The starting design was a 113-residue nanobody (VHH) directed against thioredoxin from Glaciimonas. It sat mainly against strands of the target, which all three of its CDR loops reached, while CDR3 and the framework also touched a helix. All structures and changes in binding described here were computed predictions, not experimental observations.

Target sequence: MSALPDLKADAVADFTSNTSGFSLIDFWAPWCGPCIAQTPTLDTLSSEFKGQVRMAKVNIDDAAELAQTHGIRGVPTLILFEDGKPVSQKVGLQSKSSLHAWLTDAVSQH

Starting nanobody sequence: DVQLQASGGGSVQAGGSLRLSCVASQNISGIPTLGWYRQVPGSQRERVALIFFTTPTYAGSVEGRFTISRDNAKNSIYLQMNNLKPEDSAVYYCRAEDENPYWGQGTQVTVSS

Backbone model:
């Protein structure tokens, strides 16, 4: 269904570090209605930002320690990584226009 | 809305140090990303450093010389600038990224050779 790959917790560091650029991780859960509602938006943005922002998702039910490391207190939480380091986040359901503006601003400041 | 007040700029000889401060109008403990930018007249504002909660990221031109930090108890963001060079001369702006980005007014840094 989603165009975003599902990562296991132990694959996140490699995913975010294997590029000199931006990566977006969607921290979600299957019981999270807003997370499910945001998936089509992320699928669209993944296509629009192809080559600029690599995107993947992590199910927090399988990643409790990783969620604690990144300070995840609720879902959905999107964390943007630059060159393997976290640089920004969005918490809660976001509109396409809000996420598009956010990502555009981030990549233009690189 | 977050209001930011930057200070600490001034004139210094090359090789010197300055510490910039930025005080926020509200509690910054929940603001994920804070940063410092600089601008030379006629150029675009460029990112110098940001801190995502406790994780800093630096522009290559300042890495090893500048240190960004935050003090949540004082609602303050700092930029420690060491081994300053004439090319570091600029107006420096602090930025807070809550739901929207907020900018401080600038503070001038002038480094003479």
């Amino acid at each position: 269904m989603s165009a975003l790959p599902d990562l296991k917790a132990d694959a996140v560091a490699d995913f975010t570090s294997n590029t000199s650029g931006f990566s977006l991780i969607d921290f979600w859960a299957p019981w999270c209605g807003p997370c499910i509602a945001q998936t089509p938006t992320l699928d669209t943005l993944s296509s629009e930002f192809k080559g600029q922002v690599r995107m993947a998702k992590v199910n927090i039910d399988d990643a409790a320690e990783l969620a604690q490391t990144h300070g995840i207190r609720g879902v959905p939480t999107l964390i943007l990584f630059e060159d393997g380091k976290p640089v920004s986040q969005k918490v809660g359901l976001q509109s396409k226009s809000s996420l598009h503006a956010w990502l555009t601003d981030a990549v233009s400041q690189h | 809305d977050v209001q930011l007040q930057a200070s600490g700029g001034g004139s210094v000889q090359a090789g010197g140090s300055l510490r910039l401060s930025c005080v926020a109008s509200q509690n910054i403990s929940g603001i994920p990303t804070l940063g410092w930018y600089r601008q030379v007249p006629g150029s675009q504002r460029e990112r110098v450093a940001l801190i995502f909660f406790t994780t800093p990221t630096y522009a290559g031109s300042v890495e090893g010389r500048f240190t960004i930090s935050r003090d949540n108890a004082k609602n303050s963001i700092y930029l420690q600038m060491n081994n300053l060079k004439p090319e570091d001369s600029a107006v420096y702006y602090c930025r807070a990224e809550d739901e929207n980005p907020y900018w401080g007014q600038g503070t001038q840094v002038t480094v003479s050779s």

Residues are numbered sequentially along each chain, not by an antibody scheme. The core of the site was the target's strand from K85 to K90. Nanobody CDR2 covered K85 through Q89, CDR1 met V87 and Q89, and CDR3 bonded to S88 and K90. Around this core, nanobody R47 and R95 formed salt bridges with target E82 and D105, respectively.

The first mutant carried F52W in CDR2, where the phenylalanine lay across target P86, V87, S88 and Q89. It was predicted to bind far more weakly than the starting design. No reliable bound arrangement emerged, which suggested that the larger indole did not fit the space occupied by the phenyl ring.

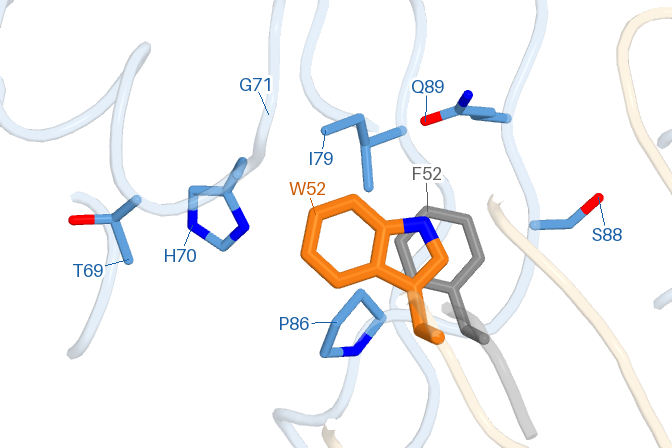
The F52W swap near target I79, P86, S88 and Q89, with the old side chain in gray, the new one in orange and target residues in blue. In every panel, a dashed line is a polar contact in that particular model; some don't hold up in repeat predictions, and the text doesn't count them.

The swap R95N replaced the CDR3 arginine that paired with D105 on the target's helix. This was expected to reduce affinity sharply, and the nanobody could no longer be placed with confidence. Asparagine is short and neutral, so it presumably could not stand in for the salt bridge.

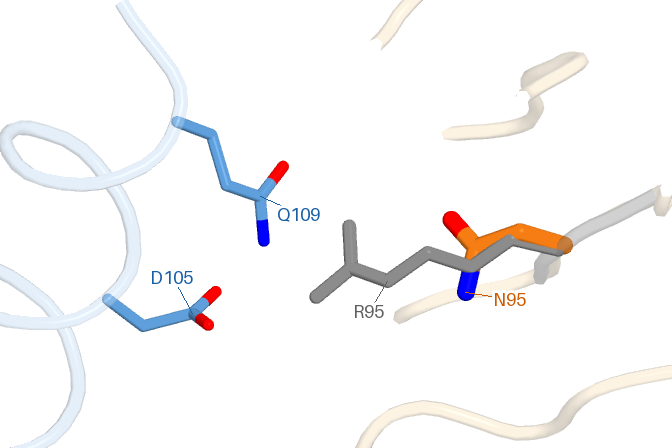
R95N laid onto the earlier design's pose, beside target D105 and Q109.

Also in CDR3, E97 hydrogen-bonded to target S88 and W102, and E97L exchanged it for leucine. Much weaker binding was predicted, with the position of the nanobody left uncertain. A hydrocarbon side chain can make neither bond, which probably left those polar groups without a partner.

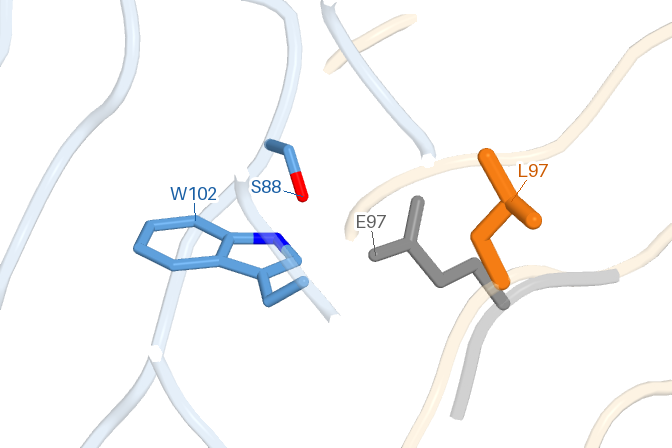
E97L superimposed on the earlier pose, with target S88 and W102.

In CDR2, T57V altered a threonine that only grazed target K85 and V87. The mutant was predicted to bind far more weakly. Valine rested against K85, but the backbone hydrogen bond from nanobody P56 to K85 disappeared, as did the contact of nanobody T55 with target P86. The threonine hydroxyl may have helped to hold the loop in shape.

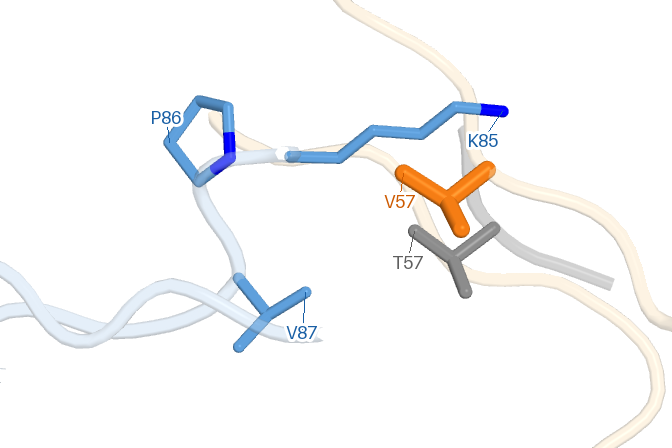
T57V beside target K85, P86 and V87.

T57W put a large aromatic ring at the same lightly engaged position. A large reduction in affinity was expected. Although tryptophan reached target E82, K85 and V87, nanobody P56 again lost its bond to K85. Both swaps at this position thus suggested that extra packing could not repay a disturbed backbone contact.

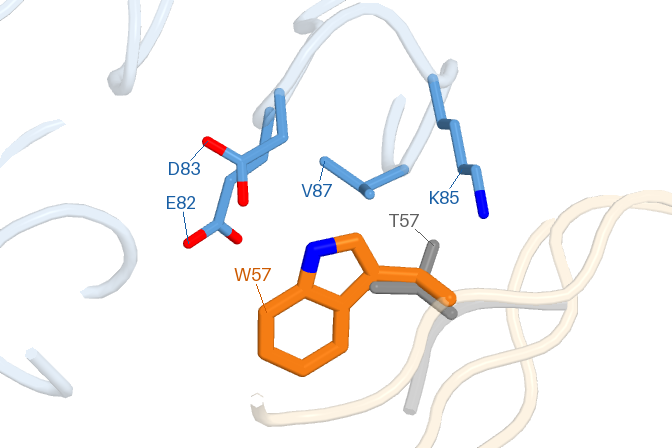
T57W with target E82, D83, K85 and V87.

The CDR3 residue E99 used its backbone to hydrogen-bond to target K90, and E99I gave it a branched hydrophobic side chain. This mutant was predicted to bind more weakly. The bond was lost and isoleucine scarcely met K90, perhaps because branching close to the main chain shifted the loop.

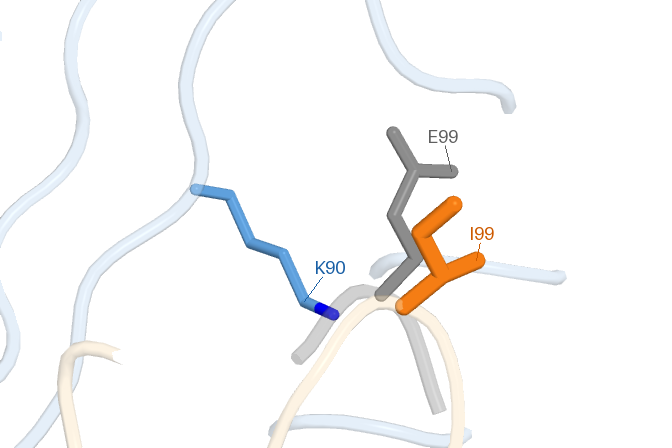
E99I next to target K90.

In CDR1, T33L replaced a threonine that hydrogen-bonded to the backbone of target V87. The swap was expected to reduce affinity greatly, and it yielded no dependable model of the complex. Leucine lacks the hydroxyl and is bulkier, so it likely both removed an anchor and crowded the strand.

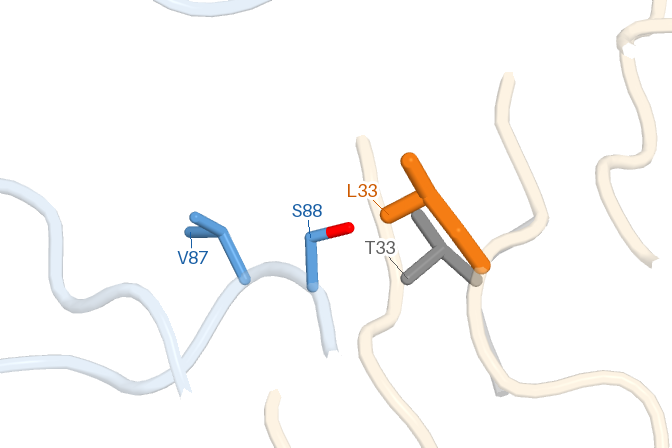
T33L laid onto the earlier pose, near target V87 and S88.

F52L substituted an aliphatic side chain for the nanobody ring that spanned target P86 to Q89. Binding was predicted to be far weaker, and no trustworthy pose was found. Hydrophobicity alone was apparently insufficient, and a broad, flat face may have been needed to cover the strand.

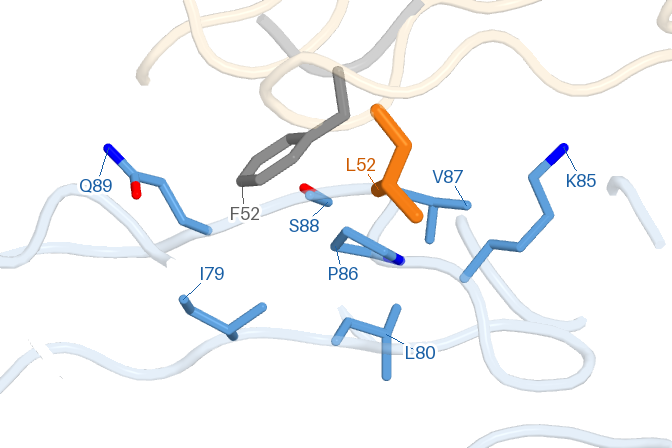
F52L overlaid on the earlier pose, with target I79 and K85 through Q89.

With E99P, proline took the place of the CDR3 glutamate whose backbone bonded to target K90. Expected affinity was essentially unchanged, so the starting design remained the best design so far. Proline kept the bond, although nanobody E97 lost its link to target W102. The glutamate side chain at position 99 therefore seemed to contribute little.

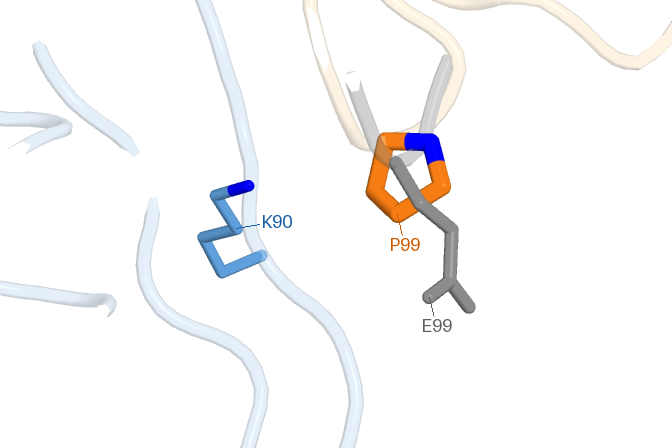
E99P beside target K90.

The CDR2 residue T55 rested on target K85 and P86, and T55L made it larger and nonpolar. The mutant was predicted to bind much more weakly. Its placement was too uncertain to reveal new contacts, but leucine may have been too bulky for a loop lying so close to the target.

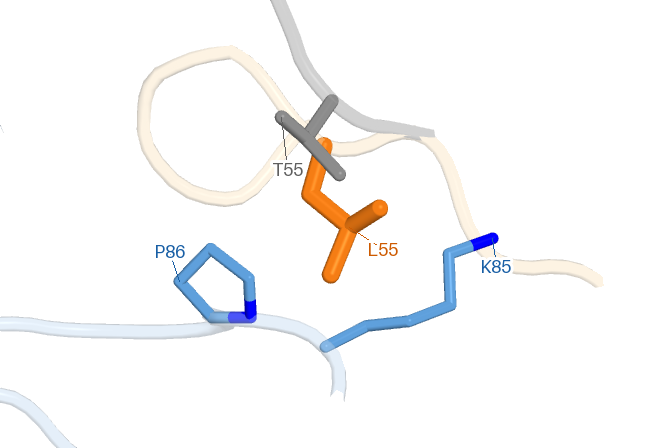
T55L placed on the earlier pose, against target K85 and P86.

E99Q turned the glutamate with the backbone bond to target K90 into a neutral amide of similar size. This mutant was predicted to bind more tightly and became the best design so far. Glutamine preserved the bond and added one to target Q94, while nanobody Y37 lost its hydrogen bond to target Q109. Since isoleucine and proline had also removed the charge without benefit, the amide's hydrogen bonding was the likelier cause.

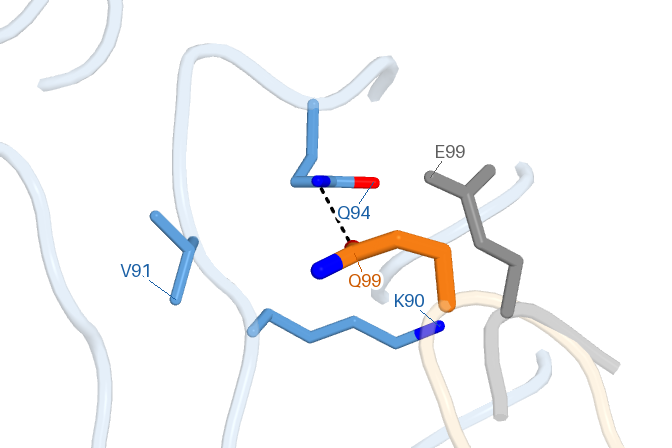
E99Q with target K90, V91 and Q94.

On the Q99 background, F53W enlarged a CDR2 ring that lay against target Q89. The swap was expected to enhance affinity, and it was carried forward with Q99. Tryptophan made only glancing contact with Q89, so its direct contacts did not explain the gain.

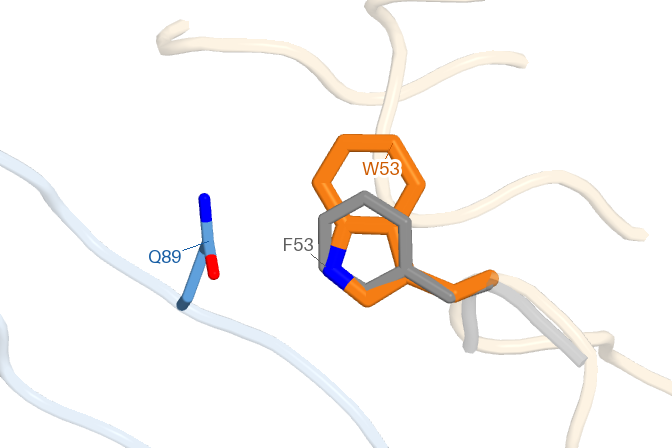
F53W near target Q89.

P32H changed the CDR1 proline that also leaned on target Q89. Relative to the best design so far, weaker binding was predicted. Histidine touched S88 and Q89 and bonded to the Q89 backbone, but two hydrogen bonds that the design had by then acquired were lost: one from the nanobody R47 backbone to target Q109, the other from nanobody Q99 to the backbone of target V91. The local gain may have come at the cost of shifting the nanobody.

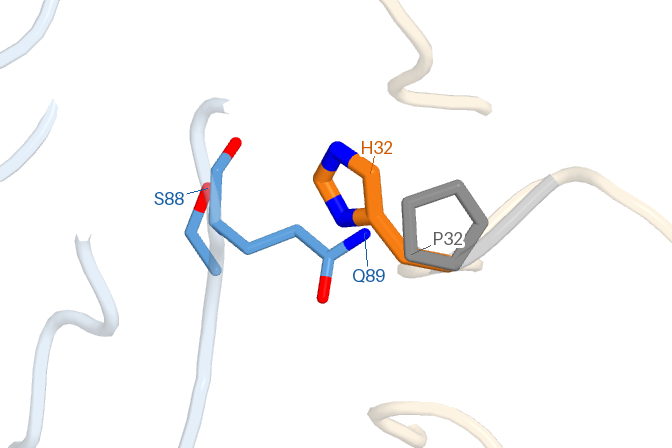
P32H alongside target S88 and Q89.

F52N introduced a small polar residue where the nanobody's phenylalanine covered target P86 through Q89. It was expected to reduce affinity severely. Asparagine retained only the P86 contact, and nanobody T33, R47 and P56 lost their hydrogen bonds to target V87, Q109 and K85, respectively. New bonds from nanobody W53 to target Q89 and the H70 backbone did not compensate. The phenyl ring appeared to seat much of the surrounding interface.

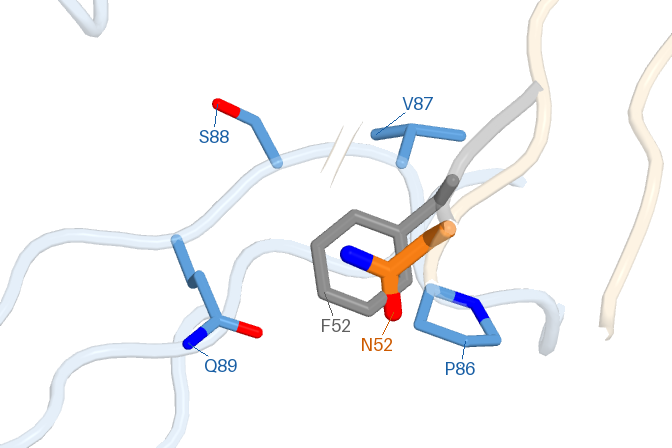
F52N with target P86, V87, S88 and Q89.

Q99E restored the original glutamate in the presence of W53, replacing a glutamine that bonded to target K90 and the V91 backbone. The mutant was predicted to bind more weakly. The K90 bond survived but the V91 bond did not, and target Q109 bonded to nanobody Y37 instead of R47. A carboxylate cannot donate a hydrogen bond to a backbone carbonyl as an amide can, which plausibly accounted for the difference.

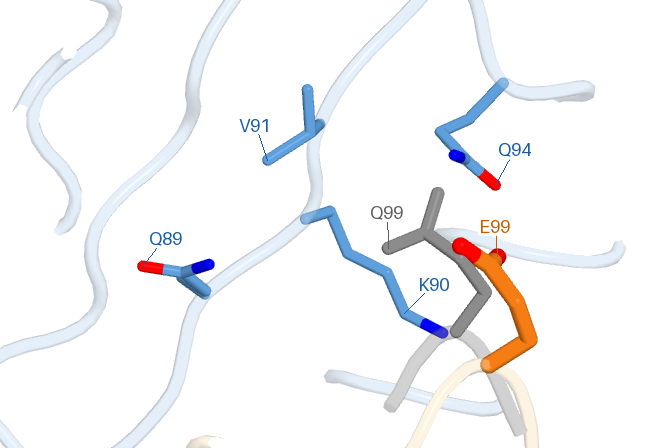
Q99E near target Q89, K90, V91 and Q94.

F52L was then made in the design containing W53 and Q99, again replacing the ring that lay over target P86 to Q89. A steep reduction in affinity was expected, and the complex could not be modelled reliably. The neighbouring tryptophan did not seem to relieve the need for phenylalanine.

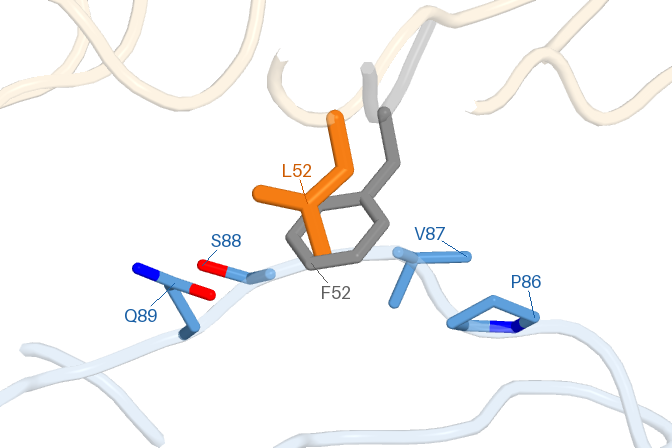
F52L beside target P86, V87, S88 and Q89.

Q99N shortened by one methylene the CDR3 glutamine that bonded to target K90 and the V91 backbone. Tighter binding was predicted, and the swap was kept. Asparagine made the same bonds, so the contacts alone did not account for the improvement. A shorter side chain may have given up less freedom on binding.

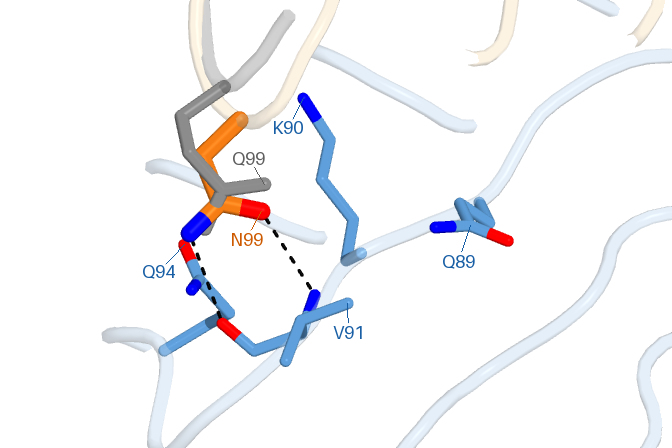
Q99N with target Q89, K90, V91 and Q94.

The best design overall differed from the start by F53W and E99N, and it was predicted to bind far more tightly, with a confidently modelled interface.

Final nanobody sequence: DVQLQASGGGSVQAGGSLRLSCVASQNISGIPTLGWYRQVPGSQRERVALIFWTTPTYAGSVEGRFTISRDNAKNSIYLQMNNLKPEDSAVYYCRAEDNNPYWGQGTQVTVSS

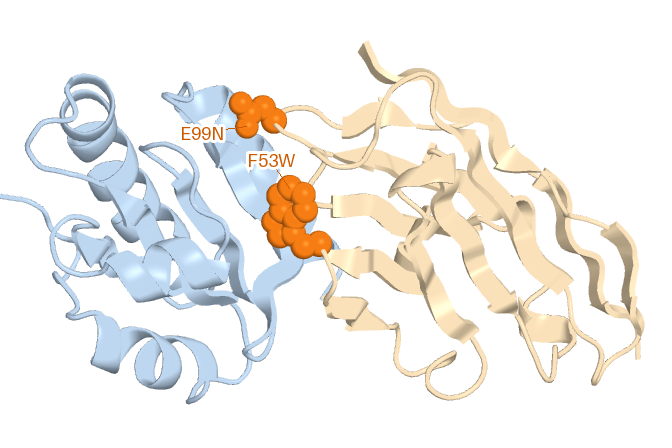
The whole final complex, with the target in pale blue, the nanobody in pale orange and its changed side chains, W53 and N99, as orange spheres.

Taken together, the predictions favored a binder that fitted closely along the target strand from K85 to V91 and preserved hydrogen bonds involving either backbone. At the centre they favored phenylalanine at nanobody position 52, where larger, aliphatic and polar replacements all fared much worse. Around it they favored small threonines at 33, 55 and 57, an intact bond from nanobody P56 to target K85, and glutamate at 97, which in the final complex bonded to target S88 and formed a salt bridge with K90. Arginine was preferred to asparagine at 95, although its salt bridge was not among the final contacts.

The predicted gains came from tryptophan at nanobody position 53, for reasons that remained unclear, and from a neutral amide at 99, preferably asparagine, able to reach the backbone of target V91. The predictions disfavored replacing polar interface residues with leucine or similar hydrophobic side chains, and they disfavored new local contacts that came at the expense of established hydrogen bonds along the strand.